Biochemist: The target is a cupin domain-containing protein: MSNIQNPAAVLTRSIEAEVLSASGVTLLADVPDTNGHLTSHRSIFKPGKEGAPPHLHHEAAELFFVLDGSLRVLTGDNITTLEPGDFLVVPPNTPHAFEAAGDHDTEVLFVLTHAKPRFGYYRLLESVYRGETDPAELGRTSDRYDNHYVESPTWQNR

The starting design is an 87-residue minibinder: MELELDEEFDELGNGWSFRSEDGYVLVFPTRVDEDEEYYAVLARYKGDELFRIYEVESEEDLEEIKENAREIAEELLEELKELARER

In silico complex, binder last:
């Protein structure tokens, strides 16, 4: 590959990552850290607890990689279950939702490409989980974070 | 320890995931602007992550990444393991 050069790498050490303990999110790298290319975080989903409700991104693709447990995922109008090692890409403008499937904690690595800076969204979400911020603020900031909630009868009836 | 191809996706979400006993590597497309294409390689080992981004300027570049995705993934994972040993 004569024209490809080795670009500088972006390393995030787990011991140094910001942990948002109420929401179960660990922040890894945001869009500014990766020179505009991507944002990444990990999330833990508890059995029987709500995960992410149906939503979409107009510009970003969202990548899911299951690290542990099992993840129930809405993609468009379909629901599937992802197992550890499974890798799913959700294109822009595609409704998705997710929650732990089964009876074990589920951990997922997320990457969003072509995204706006997004750590602010997860910090806002954490403050909502801590009871410090009105949940309606998540809807009020939809354009800022490219995070748009939608209805899904398929997900509602799961 | 060699990475094994776990799953391959179509072009709209195309990418590769490689798995071994002690780490994972994801290779997937990304872009900053509509006219620029990139491939990101993300290695994960013991909770640490290492990203590297490759610019794709031609069909030849893209074909080379596709043909060598396994080798690219193995190199990044070994780099991350080496960094982990230093700490």
């Amino acid at each position: 590959m004569s024209n490809i050069q080795n670009p500088a790498a972006v390393l995030t050490r787990s011991i140094e990552a910001e942990v948002l303990s109420a929401s179960g999110v660990t922040l890894l790298a945001d869009v500014p850290d990766t020179n505009g290319h991507l944002t990444s975080h990990r999330s833990i989903f508890k059995p029987g607890k709500e995960g992410a409700p149906p939503h979409l991104h107009h510009e970003a693709a969202e990548l899911f990689f299951v690290l542990d447990g099992s993840l129930r995922v809405l993609t468009g109008d379909n629901i599937t279950t992802l197992e550890p090692g499974d890798f799913l890409v959700v294109p822009p403008n595609t409704p998705h939702a997710f929650e732990a499937a089964g009876d074990h904690d589920t951990e997922v690595l997320f990457v969003l490409t072509h995204a706006k800076p997004r750590f602010g969204y997860y910090r806002l979400l954490e403050s909502v989980y801590r009871g410090e911020t009105d949940p309606a603020e998540l809807g009020r900031t939809s354009d800022r974070y490219d995070n748009h909630y939608v209805e899904s009868p398929t997900w509602q009836n799961r | 320890m060699e990475l094994e191809l776990d799953e391959e996706f179509d072009e709209l979400g195309n990418g590769w995931s490689f798995r071994s006993e002690d780490g994972y590597v994801l290779v997937f497309p990304t872009r900053v602007d509509e006219d620029e294409e990139y491939y990101a390689v993300l290695a994960r080992y013991k909770g640490d992550e290492l990203f590297r981004i490759y610019e794709v300027e031609s069909e030849e570049d893209l074909e080379e990444i596709k043909e060598n995705a396994r080798e690219i993934a193995e190199e990044l994972l070994e780099e991350l393991k080496e960094l982990a040993r230093e700490r």

Where do they meet?

Structural biologist: The binder's sheet covers a hydrophobic target surface that includes Leu63, Phe65, Leu67 and Phe87, while its fifth strand pairs with the backbone of target Val10 and Thr12. All structures and binding outcomes here are computed and would need experiments to confirm them.

Biochemist: Could L26M+D48W cost the binder some of its grip?

Structural biologist: Yes, the predicted grip loosens, so the start remains the running best. Binder Leu26, in strand three, rests against target Phe65 and Phe87. Binder Asp48, in strand five, forms a salt bridge with target Arg13, which tryptophan cannot do. The variant cannot be placed reliably, so its contacts are unknown.

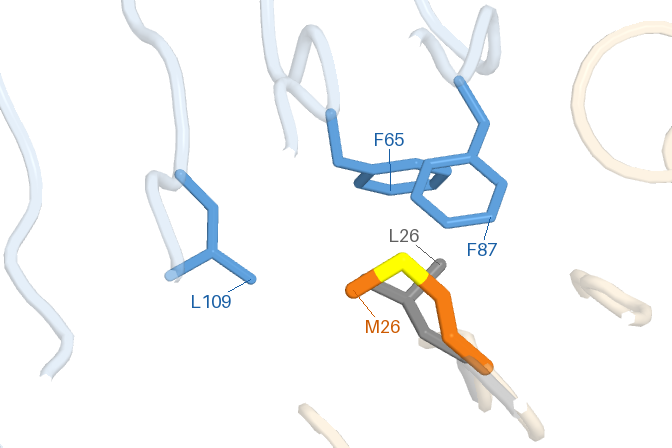
L26M overlaid on the earlier pose, with the old side chain gray, the new one orange, and target Phe65, Phe87 and Leu109 blue. In every panel, a dashed line is a polar contact in that particular model; the text goes by what most predictions agree on, which may be fewer bonds.

Biochemist: Give me a call on Y24F+I53A: keep, cut, or indifferent?

Structural biologist: Keep; predicted binding improves greatly, making this the running best. Binder residue 24, in strand three, retains target Phe65 and Leu67 and adds Leu109, so shedding the hydroxyl may suit that greasy patch. Binder Ala53 touches target His37, as isoleucine did. Either substitution could be responsible.

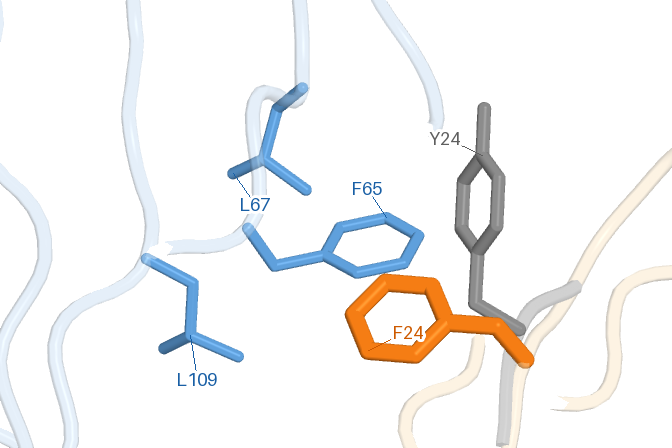
Y24F beside target Phe65, Leu67 and Leu109.

Biochemist: Does L42S+L50I hurt binding?

Structural biologist: Yes, severely in the prediction, with no dependable pose. Binder Leu42 only grazes target Val111, while binder Leu50 lies against target Ala9 and Leu11. Serine removes hydrophobic surface, and isoleucine branches nearer the backbone; either might spoil the fit.

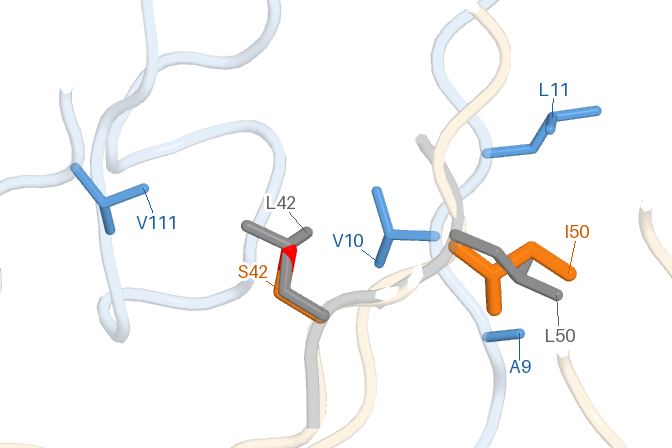
L42S+L50I overlaid on the earlier pose, near target Ala9, Leu11 and Val111.

Biochemist: Could E7R+E49L loosen the grip?

Structural biologist: No, the modelled grip tightens greatly, and both carry forward. Binder Glu7, in strand one, had no stable partner; arginine lies against target Phe87 and hydrogen-bonds to its backbone. Binder Leu49 gives up a hydrogen bond to target Ser40 but retains the Thr12 backbone pairing and Leu28 contact. Binder Phe9 and Glu11 also reach target Val89, though some packing elsewhere is lost.

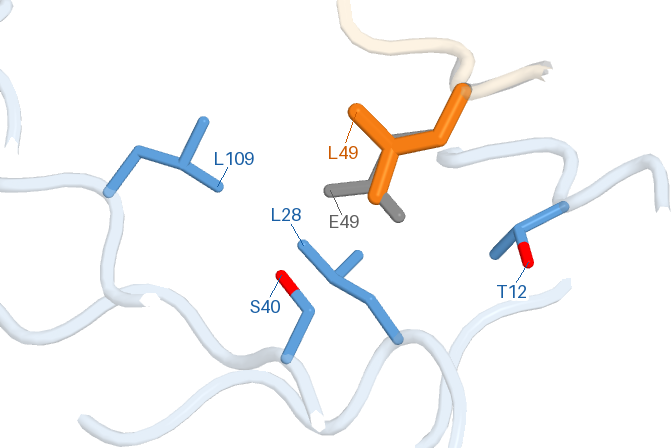
E49L among target Thr12, Leu28, Ser40 and Leu109.

Biochemist: Keep, cut, or indifferent on E36L+Y38E?

Structural biologist: Cut; computed binding is much worse. In binder strand four, position 36 has no lasting target contact either way. Glu38 still touches target His37 and even adds a hydrogen bond, while binder Arg31 loses its bond to target His114. These contacts do not readily explain such a drop.

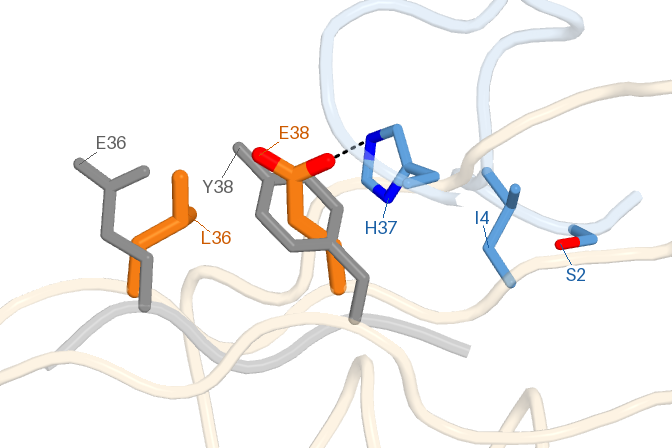
E36L+Y38E with target Ser2, Ile4 and His37.

Biochemist: Does L49D+L80F hurt?

Structural biologist: Yes, predicted binding falls sharply, and the pose is uncertain. Aspartate puts a charge where binder Leu49 meets target Leu28, which may be costly on so short a side chain. Binder Leu80, in the helix, only brushes target Leu11, but phenylalanine could crowd the fold.

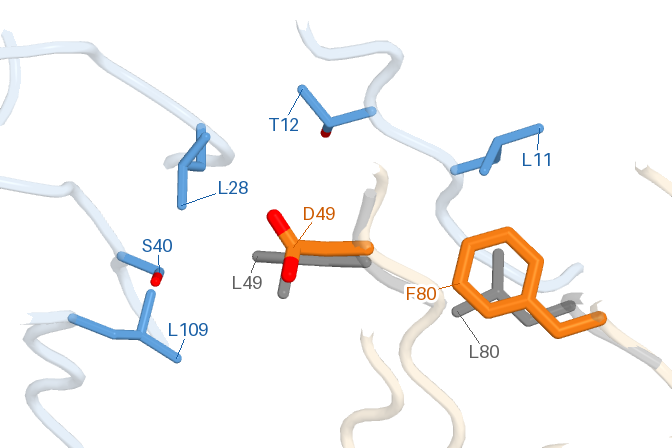
L49D+L80F with target Leu11, Thr12 and Leu28.

Biochemist: Could Y38N+L50W weaken the hold?

Structural biologist: Yes, the expected hold is far weaker. Binder Asn38 still meets target His37, and binder Trp50 adds target Val10 to Ala9 and Leu11. However, binder Arg52 loses its hydrogen bond to the backbone of target Pro7. Perhaps the bulky ring disturbs the paired strands.

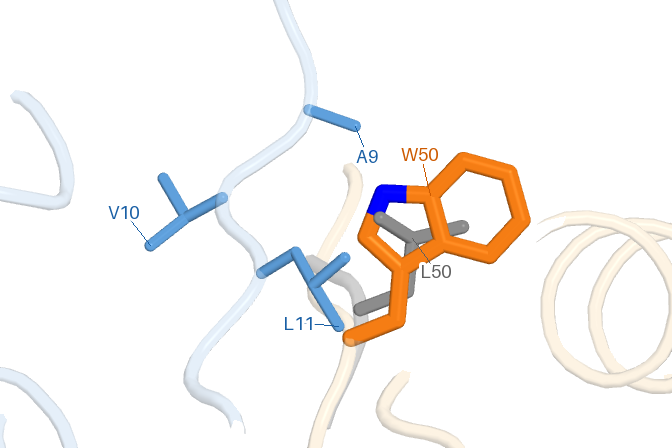
L50W beside target Ala9, Val10 and Leu11.

Biochemist: What is your call on G47I+A53V?

Structural biologist: Cut; modelled binding worsens greatly, leaving no trustworthy pose. Binder Gly47 sits in a loop skimming target Ser14 and Arg42, and binder Ala53 faces target His37. The loop may need glycine's flexibility. Size at 53 is a less obvious explanation, since the start accommodates isoleucine there.

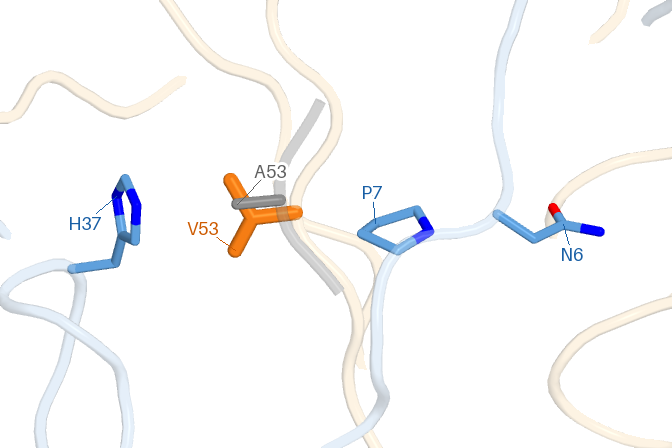
A53V near target Asn6, Pro7 and His37.

Biochemist: Does R7W+L12V harm binding?

Structural biologist: Yes, the predicted loss is large. Binder Trp7 still leans on target Phe87 but lacks arginine's hydrogen bond to that backbone. In a binder loop, Leu12 reaches target Ala61, Leu63 and Val89, whereas the shorter valine holds none of them steadily. Both losses could matter.

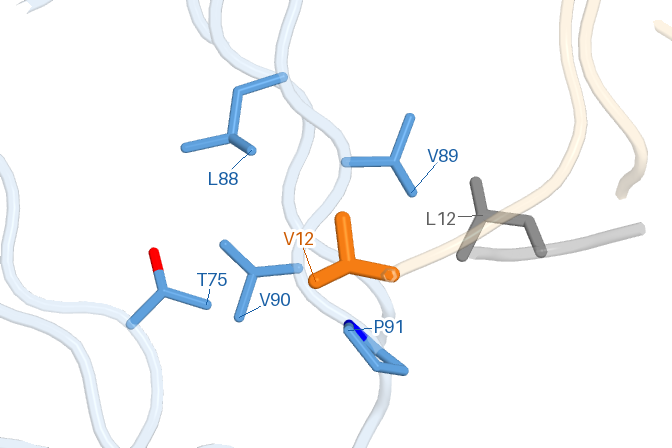
L12V near target Leu88, Val89 and Pro91, with the old binder overlaid on the new pose.

Biochemist: Could F24L+E57N cost some grip?

Structural biologist: No, the computed grip stays about the same, and the running best stands. Binder Leu24 keeps target Phe65 but loses Leu109, suggesting that a smaller hydrophobic residue can serve. Binder loop position 57 has no persistent target contact before or after.

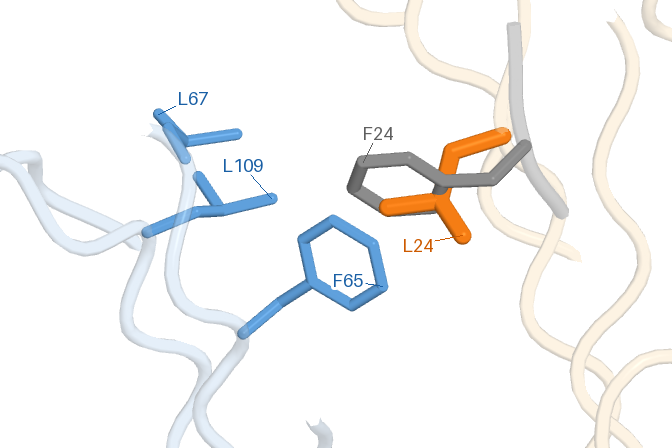
F24L with target Phe65, Leu67 and Leu109.

Biochemist: Give me a call on R44Y+L49Q.

Structural biologist: Indifferent; predicted binding is flat, so neither carries forward. In binder strand four, Tyr44 replaces a positive charge near target Arg42 with a hydrogen bond to it, keeping Leu67 and adding Leu109. Binder Gln49 preserves leucine's contacts and bonds to target Ser40. The extra contacts bring no clear benefit.

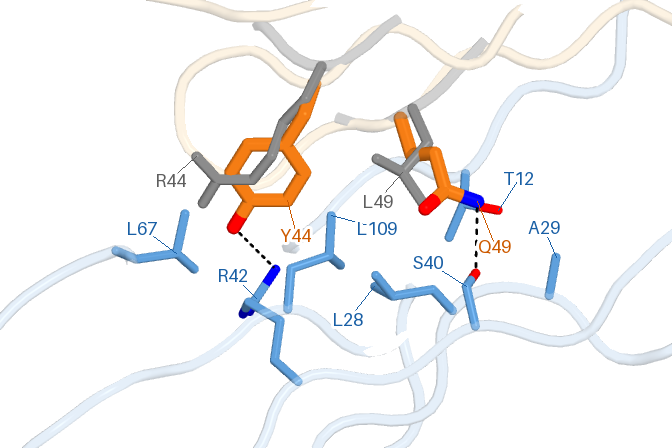
R44Y+L49Q among target Leu28, Ser40, Arg42, Leu67 and Leu109.

Biochemist: Does T30I+L49Q hurt binding?

Structural biologist: Yes, it is predicted to hurt. Binder Gln49 again bonds to target Ser40. In strand three, binder Ile30 touches target His37 and Thr113 but loses threonine's hydrogen bond to the latter. That hydroxyl may matter, although neither this step nor the previous one isolates glutamine's effect.

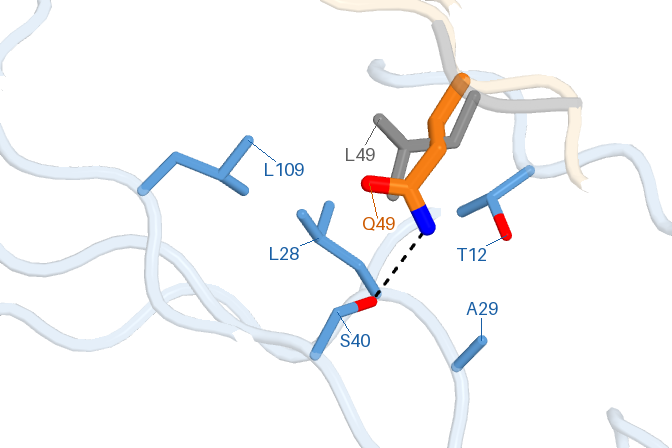
L49Q beside target Thr12, Leu28 and Ser40.

Biochemist: Could F28N+G47L loosen the hold?

Structural biologist: Yes, the modelled hold loosens greatly, with no reliable placement. Binder Phe28, in strand three, covers target Leu63 and Thr113, which small, polar asparagine would probably do poorly. Replacing binder Gly47 might also strain its loop.

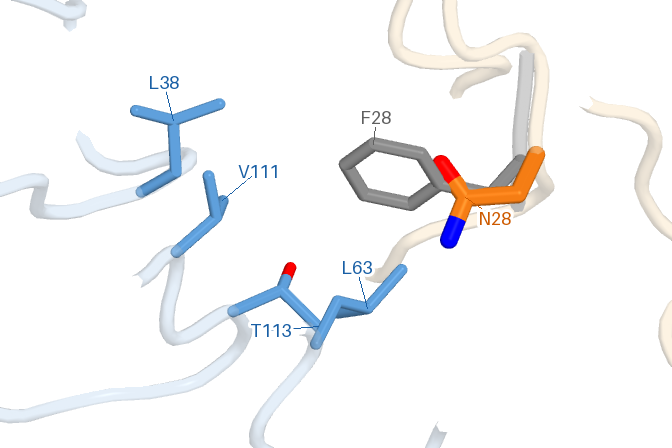
F28N overlaid on the earlier pose, with target Leu38, Leu63, Val111 and Thr113.

Biochemist: Keep, cut, or indifferent on L49Q+L50R?

Structural biologist: Cut; expected binding drops steeply, and the new contacts are unresolved. Arginine brings charge to where binder Leu50 meets nonpolar target Ala9 and Leu11. The other Gln49 variants fare less badly, so I suspect position 50.

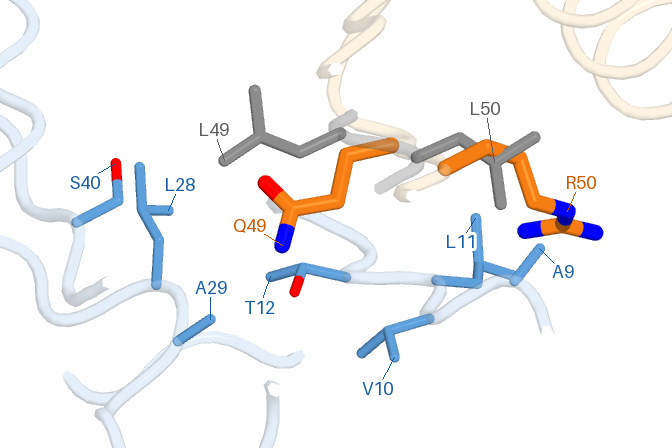
L49Q+L50R overlaid on the earlier pose, with target Ala9, Leu11, Thr12 and Leu28.

Biochemist: Does R7K+L50D hurt?

Structural biologist: Yes, computed binding is far worse, without a convincing pose. Aspartate likewise seems ill suited to target Ala9 and Leu11, and lysine may not reproduce the way binder Arg7 engages target Phe87.

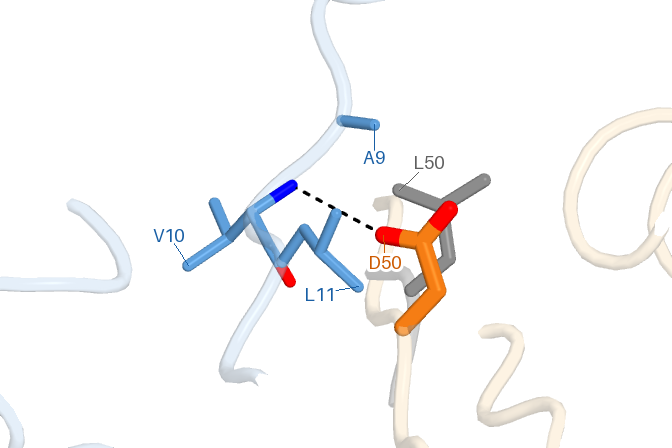
L50D near target Ala9, Val10 and Leu11.

Biochemist: Could L12I+S17V cost the binder some grip?

Structural biologist: No, the predicted grip tightens, and this becomes the running best. Binder Ile12 keeps target Val89 while losing Ala61 and Leu63. In strand two, binder Val17 touches target Phe87 as serine did, plausibly offering the ring a better nonpolar partner. Their contributions cannot be separated.

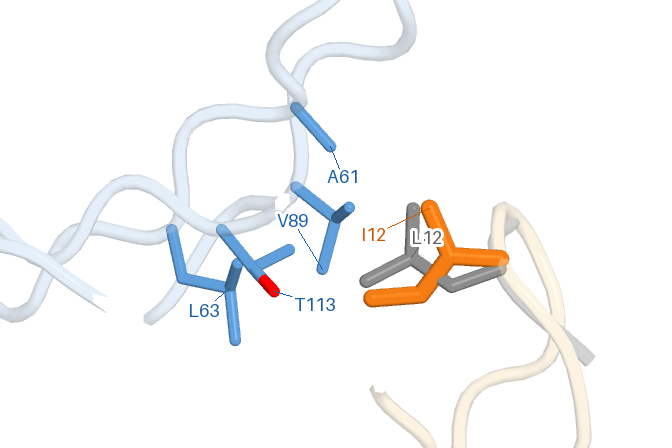
L12I with target Ala61, Leu63, Val89 and Thr113.

Biochemist: What is your call on R52Y+E64Y?

Structural biologist: Indifferent; modelled binding barely moves, so neither is kept. Binder Tyr52 hydrogen-bonds to target Asn6, where arginine bonded to the Pro7 backbone. In the helix, binder Tyr64 loses glutamate's bonds to target Ser2 and Asn3 and merely brushes Met1. A salt bridge gained between binder Asp48 and target Arg13 may compensate.

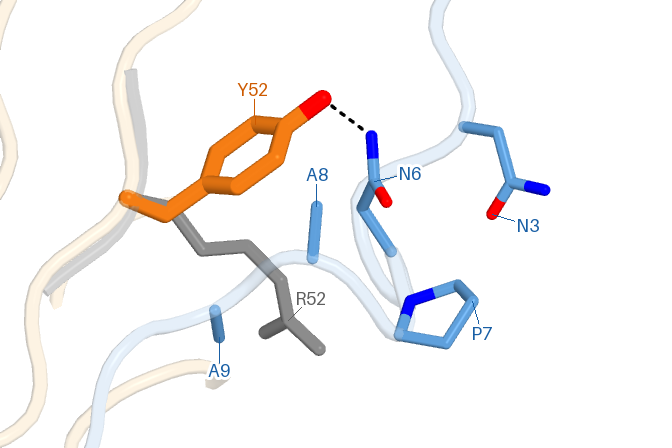
R52Y beside target Asn6, Pro7, Ala8 and Ala9.

Biochemist: Which design ranks highest overall?

Structural biologist: The one carrying E7R+L12I+S17V+Y24F+E49L+I53A, which has a confidently modelled interface and is predicted to bind far better than the start: MELELDREFDEIGNGWVFRSEDGFVLVFPTRVDEDEEYYAVLARYKGDLLFRAYEVESEEDLEEIKENAREIAEELLEELKELARER

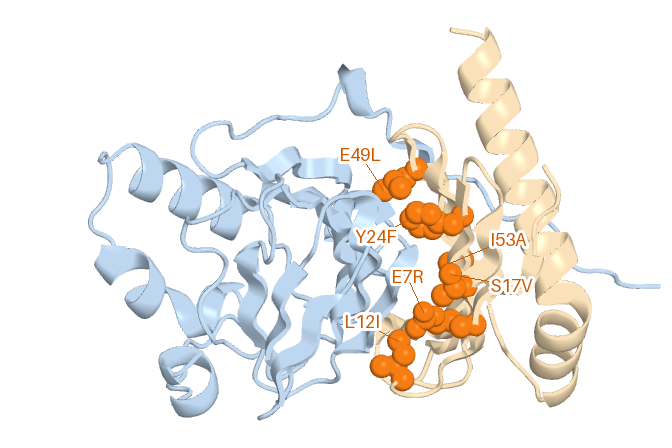
The final complex, with the target pale blue, the binder pale orange, and side chains that differ from the start as orange spheres.

Biochemist: So what does this target want from a binder?

Structural biologist: The predictions favor hydrophobic cover for its sheet: binder Phe9, Val17 and Leu26 around target Phe87, binder Ile12 on target Val89, binder Phe28 on target Leu63, and phenylalanine or leucine at binder position 24 against target Phe65. Binder Arg7 adds a hydrogen bond to the target backbone.

They also favor strand pairing through binder Leu49 and Phe51, with Leu50 between them and Ala53 nearby. Because every step pairs substitutions, individual preferences remain inferences. Still, the predictions argue against replacing binder Leu50, Gly47 or Tyr38, and against aspartate at 49, asparagine at 28 or valine at 12.